A minibinder against a NifU N-terminal domain

Target, NIF system FeS cluster assembly NifU N-terminal domain-containing protein: RLYHENVIDHYENPRNVGAMDKNAKDVGTGLVGAPACGDVMKLQIQVDENGTIVDSKFKTFGCGSAIASSSVATEWLKGKSVEDCLKIKNTDIASHLKLPPVKLHCSMLAEDAIKAAISDYKRKQ

Starting binder, 64 residues: QHYIFKFKKGMTSEEIREILSKNLLKNNEEDFKKMSKKQLDRFLKERFEFLEETLEEIEEILKQ

Predicted structure:
Amino acid sequence: RLYHENVIDHYENPRNVGAMDKNAKDVGTGLVGAPACGDVMKLQIQVDENGTIVDSKFKTFGCGSAIASSSVATEWLKGKSVEDCLKIKNTDIASHLKLPPVKLHCSMLAEDAIKAAISDYKRKQ
Amino acid sequence: QHYIFKFKKGMTSEEIREILSKNLLKNNEEDFKKMSKKQLDRFLKERFEFLEETLEEIEEILKQ
Repeated sequence: RLYHENVIDHYENPRNVGAMDKNAKDVGTGLVGAPACGDVMKLQIQVDENGTIVDSKFKTFGCGSAIASSSVATEWLKGKSVEDCLKIKNTDIASHLKLPPVKLHCSMLAEDAIKAAISDYKRKQ
Repeated sequence: QHYIFKFKKGMTSEEIREILSKNLLKNNEEDFKKMSKKQLDRFLKERFEFLEETLEEIEEILKQ
């Protein structure tokens, strides 16, 4: 019933809340939604000339677990190559946050947001 | 842009707002009971401000 301390940390002190110019060539935007859950996530990445994530920002409509999943995702993306970011799995996010079964969809949506942002970035190149 | 949505194609901003707000409140009732009224009001205000910024973008995507 209580959130794990990692959820509370990211929920009360979310990392990387904000937005980037979606029209910038070096920015990829993932906008994903799960209406049955009441969740929408926007996750953005900024990629340098070497294919490395140098910044990431998010905004999320959802519960505390959805915010925490987005916050963790943006933290884990920084410093990784685009290819390595595709290795981030919802199960890694859920395990880190100790999400209960009823909240597992939040980590799945965060993985989808990462994939969408990378796909959008690659489309621009 | 790559989007993963499970909304019905052609939904308006009003329809999108309605289903997201309904399901947020329905599915998280237990979490919200643990918050004070002041905490919950602030939390929801922030969530709906983001939603309002994004509704037209979602509607545009769903028209494609």

The site comprises a sheet edge at target Thr29 to Ala34, the turn through Pro35, and a patch around Val40 and Phe61. The binder lays a short strand along the edge and covers the rest with two helices. All structures and binding outcomes here are computed, with nothing measured. Each variant is compared with its parent, the best design so far.

1. With K6Y, predicted affinity is maintained. Binder Lys6, in the loop after the strand, lies against target Pro35. Tyrosine keeps that contact and adds target Ala34, but the extra surface brings no clear benefit, so the parent stays.

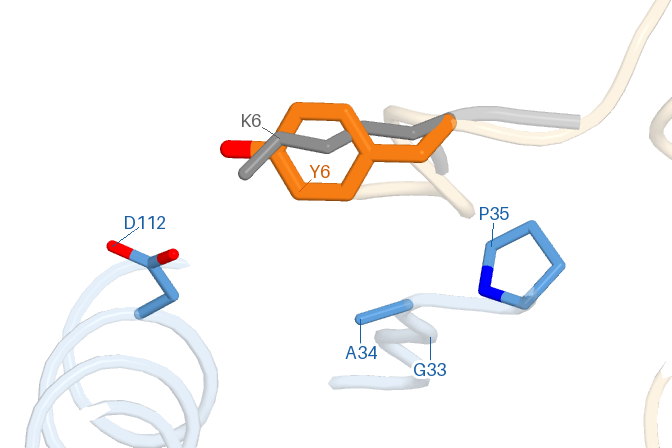
K6Y near target Gly33, Ala34, Pro35 and Asp112, with the old side chain gray, the new one orange and target residues blue. In every panel, a dashed line is a polar contact in that particular model; a bond that most other predictions lack is treated as absent in the text.

2. Modeling suggests that with Q1A + N28S + E57L the binder loses much of its affinity. Ala1 finds target Thr29 and Asp120, but in the first helix Ser28 loses asparagine's hydrogen bond to target Lys103 and only grazes Cys63. In the second helix, Leu57 cannot keep glutamate's salt bridges to target Lys22 and Lys42. The blame cannot be apportioned.

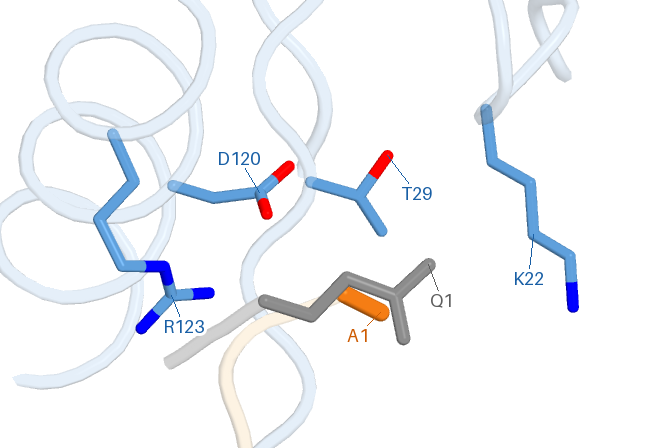
Q1A with target Lys22, Thr29, Asp120 and Arg123.

3. For F5L, predicted affinity is improved, and this becomes the parent. The strand's leucine still meets target Leu31 and Val32, giving up Gly33, while binder His2 gains hydrogen bonds to the target's Thr29 backbone and Ser119. I infer that the smaller side chain lets the strand settle better along the sheet.

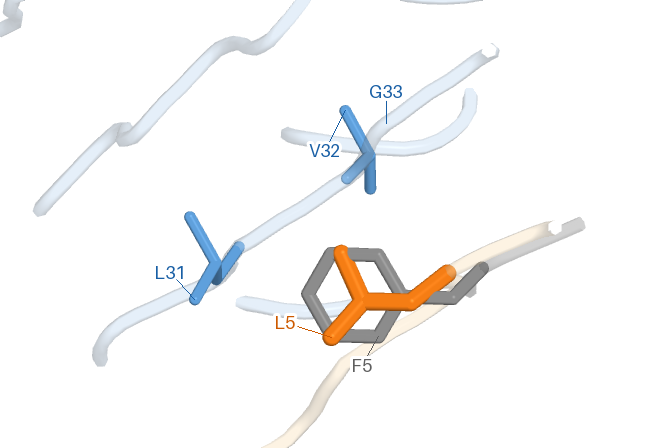
F5L with target Leu31, Val32 and Gly33.

4. I'd call H2R + Y3R + L20K a heavy loser in the predictions, which yield no reliable complex. In the parent, His2 pairs with the target strand, Tyr3 rests against target Leu31, and Leu20 covers target Pro35, Gly38, Val40 and Phe61. Putting charges on those largely nonpolar surfaces is probably costly.

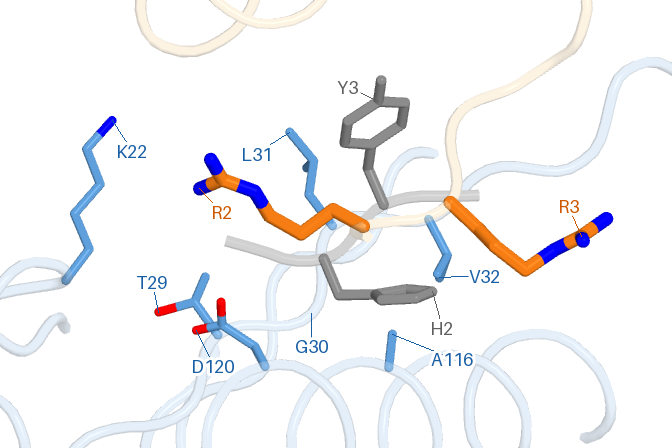
H2R and Y3R with target Thr29 to Val32, Ala116 and Asp120.

5. In this binder, I4D + K6A + L20I sharply reduces predicted binding, again leaving no trustworthy placement. Binder Ile4 pairs with the backbone of target Leu31 and Gly33 and contacts Val32 and Asp112. Aspartate is a poor strand former and might repel Asp112, though trimming Lys6 or introducing a beta-branched residue at helical position 20 could also contribute.

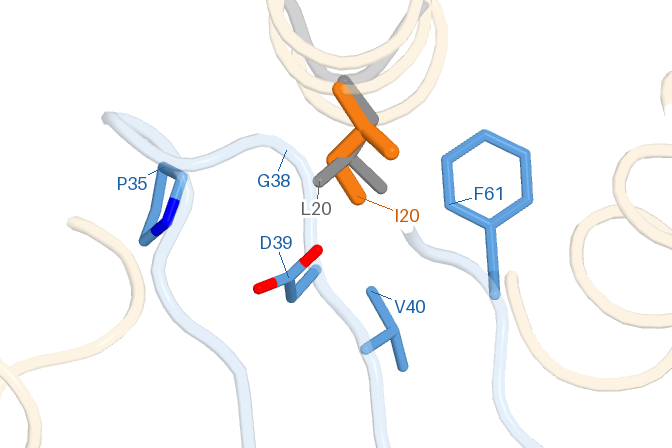
L20I with target Pro35, Gly38, Asp39, Val40 and Phe61.

6. Applied to the parent, F7R + F43T + R47Q is predicted to strongly disfavor binding. Binder Phe7 covered target Gly33 and Pro35, and Phe43 in the second helix covered target Tyr11, Cys63 and Ile67; their replacements make only glancing contact. Gln47 moves arginine's hydrogen bond from the backbone of target Thr60 to Gly62. Losing the two aromatic rings seems the likeliest cause.

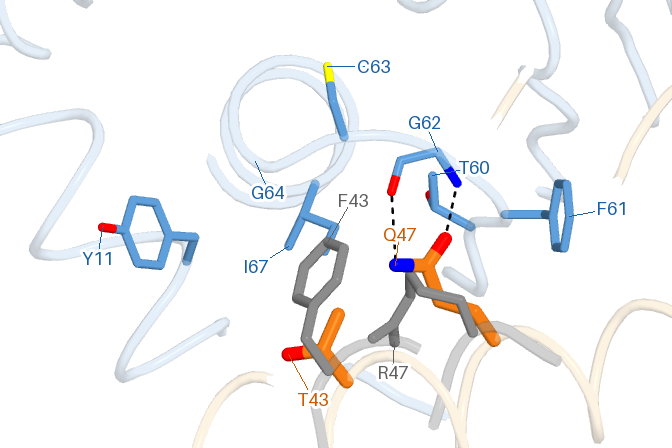
R47Q and F43T with target Tyr11, Thr60 to Gly64 and Ile67.

7. Following K6Y + E14K + L24F + R47N, computed affinity increases, and all four are carried forward. Binder Tyr6 keeps the backbone pairing with target Gly33, touches Ala34 and hydrogen bonds to Asp112. Phe24 takes over leucine's contacts with target Phe61 and Gly62, while Asn47 stays against Phe61 and bonds to the Gly62 backbone instead of Thr60. Lys14 makes no lasting contact. K6Y alone was neutral on an earlier parent, and no single mutation can be credited.

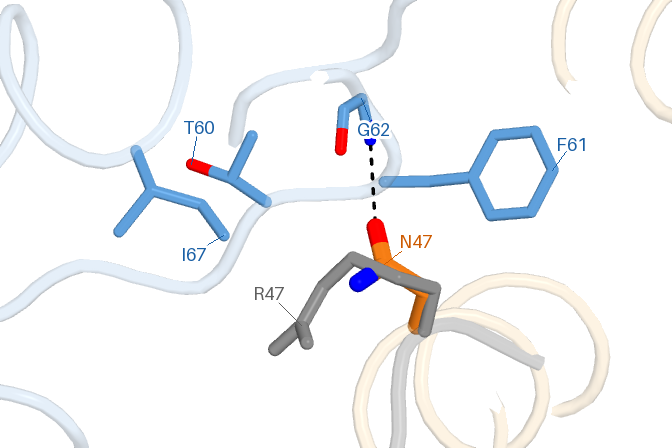
R47N with target Thr60, Phe61, Gly62 and Ile67.

8. With Y3L + F7E + L20N + N47E, modeling suggests a large loss of affinity. Leu3 only brushes the target strand, Glu7 leaves target Gly33 and Pro35, and Asn20 abandons target Val40 and Phe61. Glu47 keeps asparagine's contacts, so I suspect the lost nonpolar cover and the accompanying fraying of the strand pairing at target Leu31.

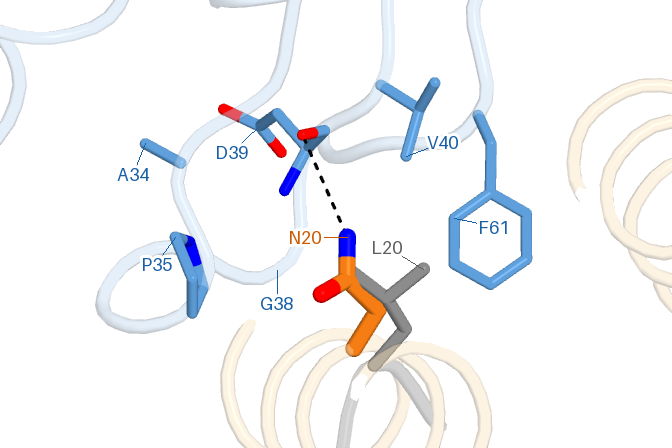
L20N with target Ala34, Pro35, Gly38, Val40 and Phe61.

9. Under Q39E, predicted affinity is unaltered, and the parent stays. Binder Gln39, in the second helix, only skims target Glu12, and glutamate makes no persistent contact. The position appears too peripheral for the added charge to matter.

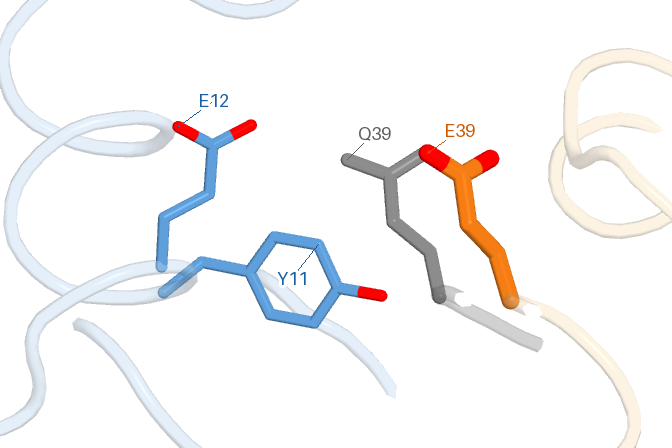
Q39E with target Tyr11 and Glu12.

10. I'd call E57P neutral for predicted binding, and it is not kept. Proline gives up the salt bridges to target Lys22 and Lys42 and the contact with Leu31, while binder Thr54 replaces Ile58 against target Val40. Those salt bridges look dispensable, which makes their loss a weak explanation for variant 2.

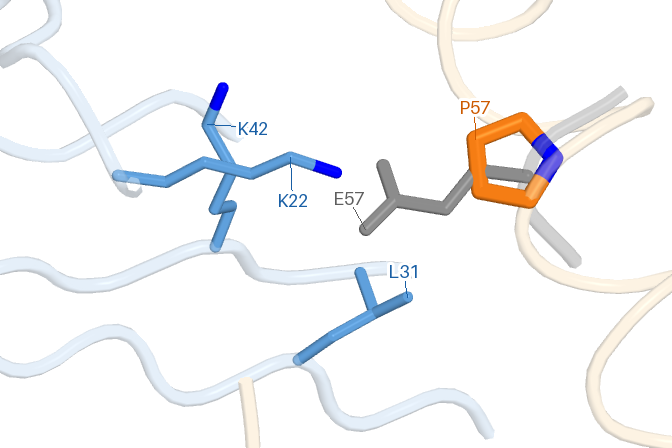
E57P with target Lys22, Leu31 and Lys42.

11. Here Y6F + F24I + L51F greatly reduces modeled binding. Phe6 lacks the hydroxyl to bond with target Asp112, and its pairing with Gly33 also goes. Ile24 retains target Phe61 and Gly62. Phe51, in the second helix, extends leucine's contact with target Phe61 to Val40, Lys59 and Thr60. The wider contact does not rescue the variant, and the bulk may disturb neighboring packing.

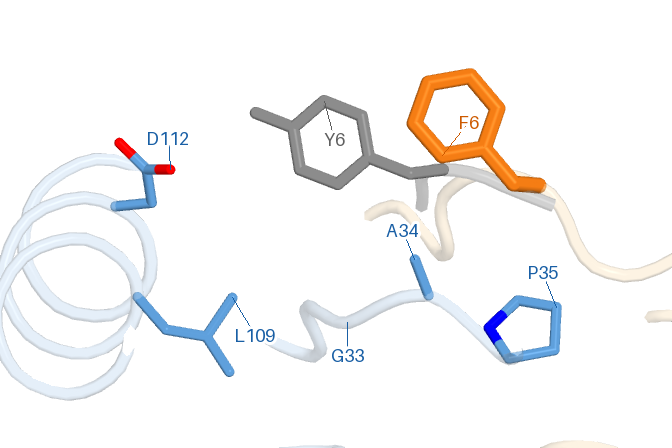
Y6F with target Gly33, Ala34, Pro35, Leu109 and Asp112.

12. On the same parent, Y6L + N27D + N47Q disfavors binding in the model. Leu6 trades target Ala34 and Asp112 for Pro35. Asp27, in the first helix, loses asparagine's hydrogen bonds with target Cys37 and Lys103. Gln47 actually adds a bond to the target's Thr60 backbone, so the losses at binder positions 6 and 27 are the more obvious suspects.

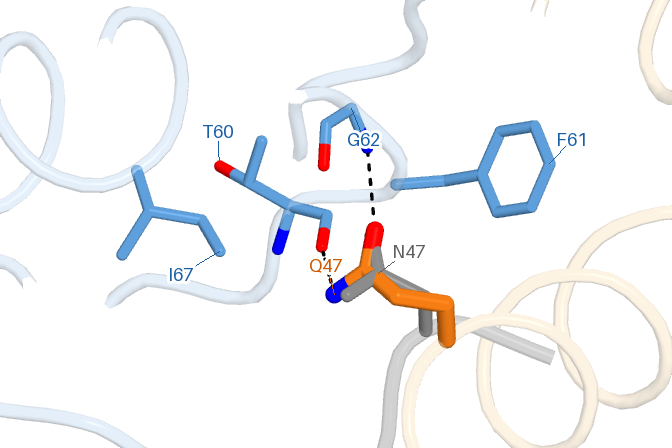
N47Q with target Thr60, Phe61, Gly62 and Ile67.

13. After N28H, predicted affinity decreases. Both side chains lie against target Cys63, and the only loss is packing between binder Asp31 and target Tyr3. The contacts explain little, though the ring may fit this end of the first helix less well.

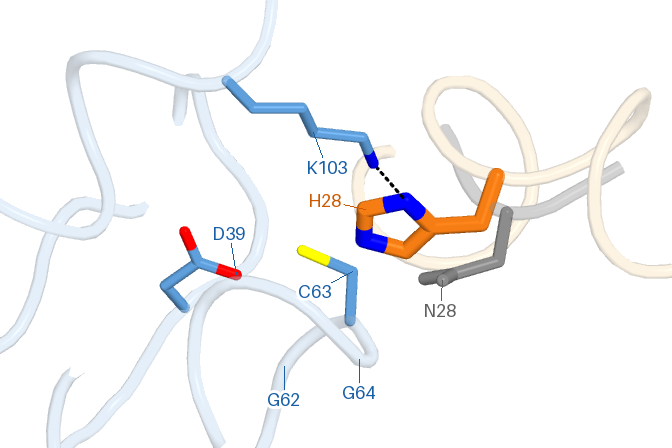
N28H with target Asp39, Gly62, Cys63, Gly64 and Lys103.

14. For F7L + L51W + E53D, modeling suggests a steep drop in affinity. Leu7 keeps target Pro35 but loses Gly33, Trp51 reaches only target Phe61 as leucine did, and Asp53 preserves the salt bridge to target Lys59. Binder Tyr6, Ile19 and Phe48 also lose interactions, perhaps because the tryptophan crowds the interface or the smaller residue 7 loosens it.

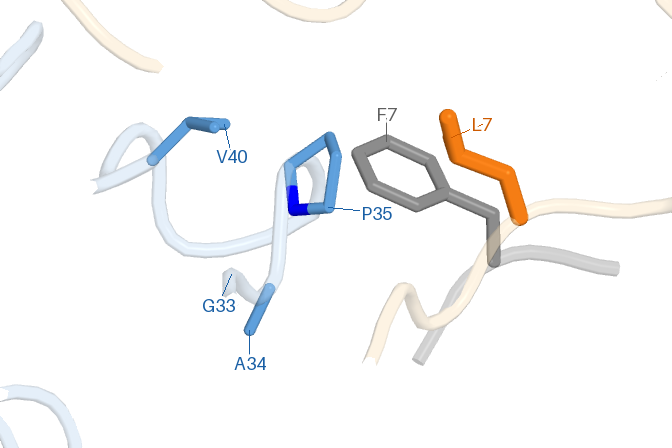
F7L with target Gly33, Ala34, Pro35 and Val40.

15. With Y6I + I19L + D31N + E53Q, expected affinity is compromised. Ile6 keeps only its backbone pairing with target Gly33, and uncharged Gln53 forfeits the salt bridge to target Lys59. Leu19 still meets target Pro35 and Asn31 still bonds to target Tyr3, so I suspect mainly the first two losses.

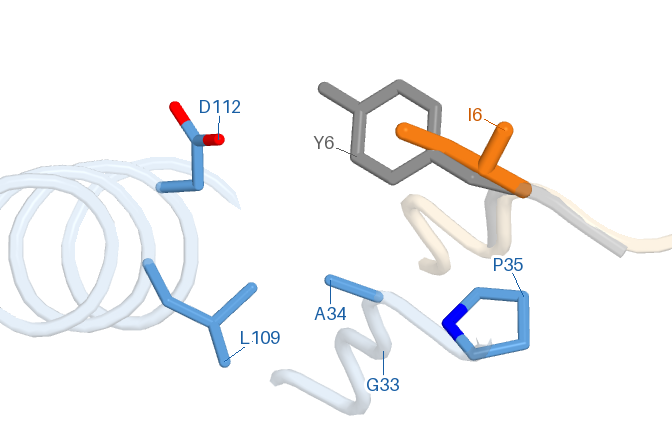
Y6I with target Gly33, Ala34, Pro35, Leu109 and Asp112.

16. I'd call F24A + M35F + L51D + I58V a major loser for predicted binding. Ala24 loses target Gly62, while binder residues 35, 51 and 58 let go of target Tyr11, Phe61 and Val40, respectively. The binder shifts, detaching its Tyr6 from target Gly33, Ala34 and Asp112. Smaller or charged side chains probably leave the hydrophobic patch poorly covered.

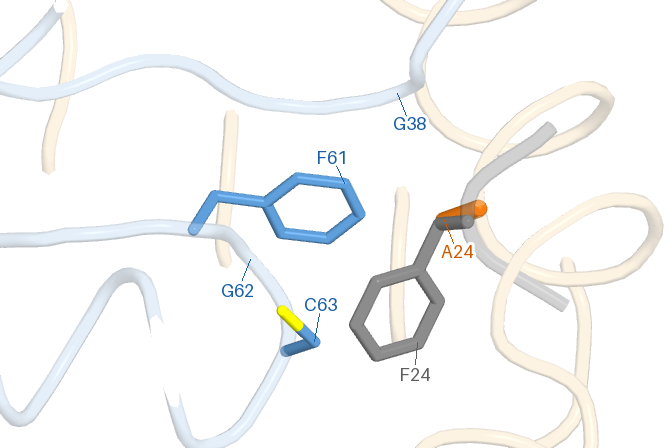
F24A with target Gly38, Phe61, Gly62 and Cys63.

17. In this binder, Q1R + D31A + L40K boosts predicted binding, giving a new parent. Arg1 keeps glutamine's backbone hydrogen bond to target Ser119, Ala31 gives up target Tyr3 and grazes Leu2, and position 40 stays clear of the target. Binder Tyr6 gains target Leu109. These contacts hardly explain the gain; the added positive charge might suit nearby target Asp112 and Asp120.

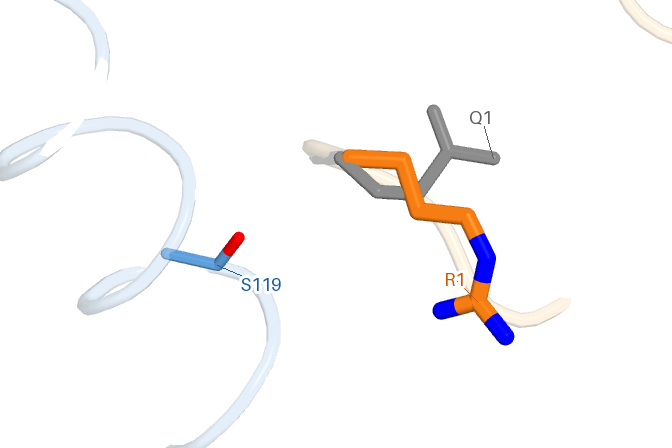
Q1R with target Ser119.

18. Applied to that parent, R1L + N23K + M35Y is predicted to disfavor binding. Leu1 trades the bond to target Ser119 for contact with Thr29 and Leu31. Lys23, in the first helix, reaches target Cys37 and Gly38 but loses asparagine's hydrogen bond to the Pro35 backbone. Tyr35 adds a bond to target Tyr11, which apparently cannot offset the losses.

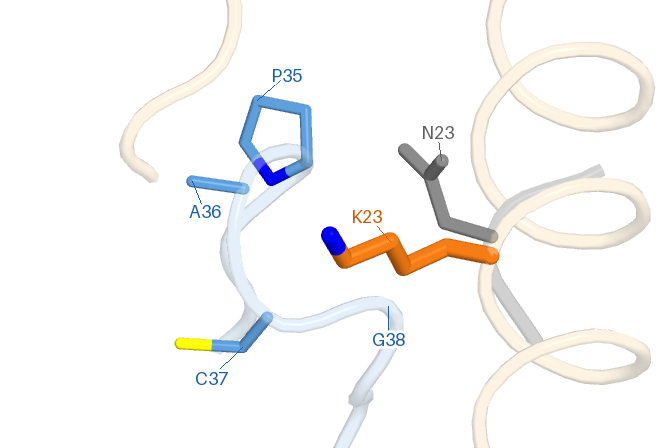
N23K with target Pro35, Ala36, Cys37 and Gly38.

The best design is variant 17, carrying Q1R + F5L + K6Y + E14K + L24F + D31A + L40K + R47N. It is predicted to bind far better than the start, with a confidently modeled interface.

Final binder: RHYILYFKKGMTSKEIREILSKNFLKNNEEAFKKMSKKQKDRFLKENFEFLEETLEEIEEILKQ

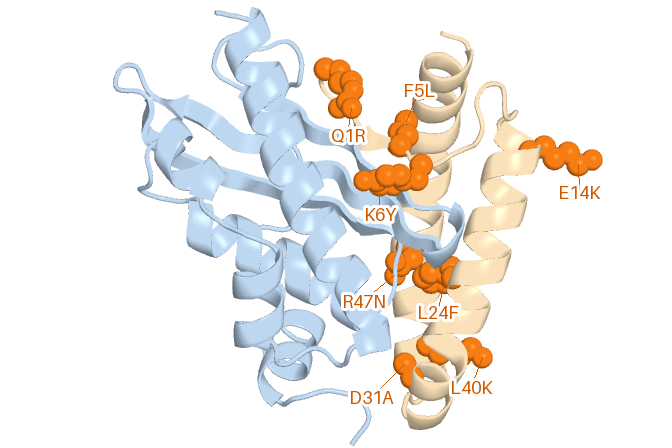
The final complex, with the target pale blue, the binder pale orange and side chains that differ from the start as orange spheres.

The predictions favor a binder strand paired with target Leu31 and Gly33, with histidine at binder position 2, tyrosine at 3, isoleucine at 4 and leucine rather than phenylalanine at 5. They also favor tyrosine at 6, reaching target Asp112 and Leu109, and phenylalanine at 7 over target Pro35. Apart from Leu5, these preferences rest on combined mutations, as do most that follow.

On the helices, the models favor nonpolar cover: binder Leu20, Phe24, Phe48, Phe50, Leu51 and Ile58 over target Val40 and Phe61, and Phe43 against target Tyr11 and Ile67. Small amides suit the target's loops, with binder Asn23, Asn27 and Asn47 bonding to the backbone of target Pro35, Cys37 and Gly62, and Asn28 beside Cys63. An acidic residue at binder position 53 complements target Lys59, whereas positions 39 and 57 tolerate the single changes tried. The predictions argue against charged or polar replacements at the binder's nonpolar contacts, larger rings at 51, and histidine at 28.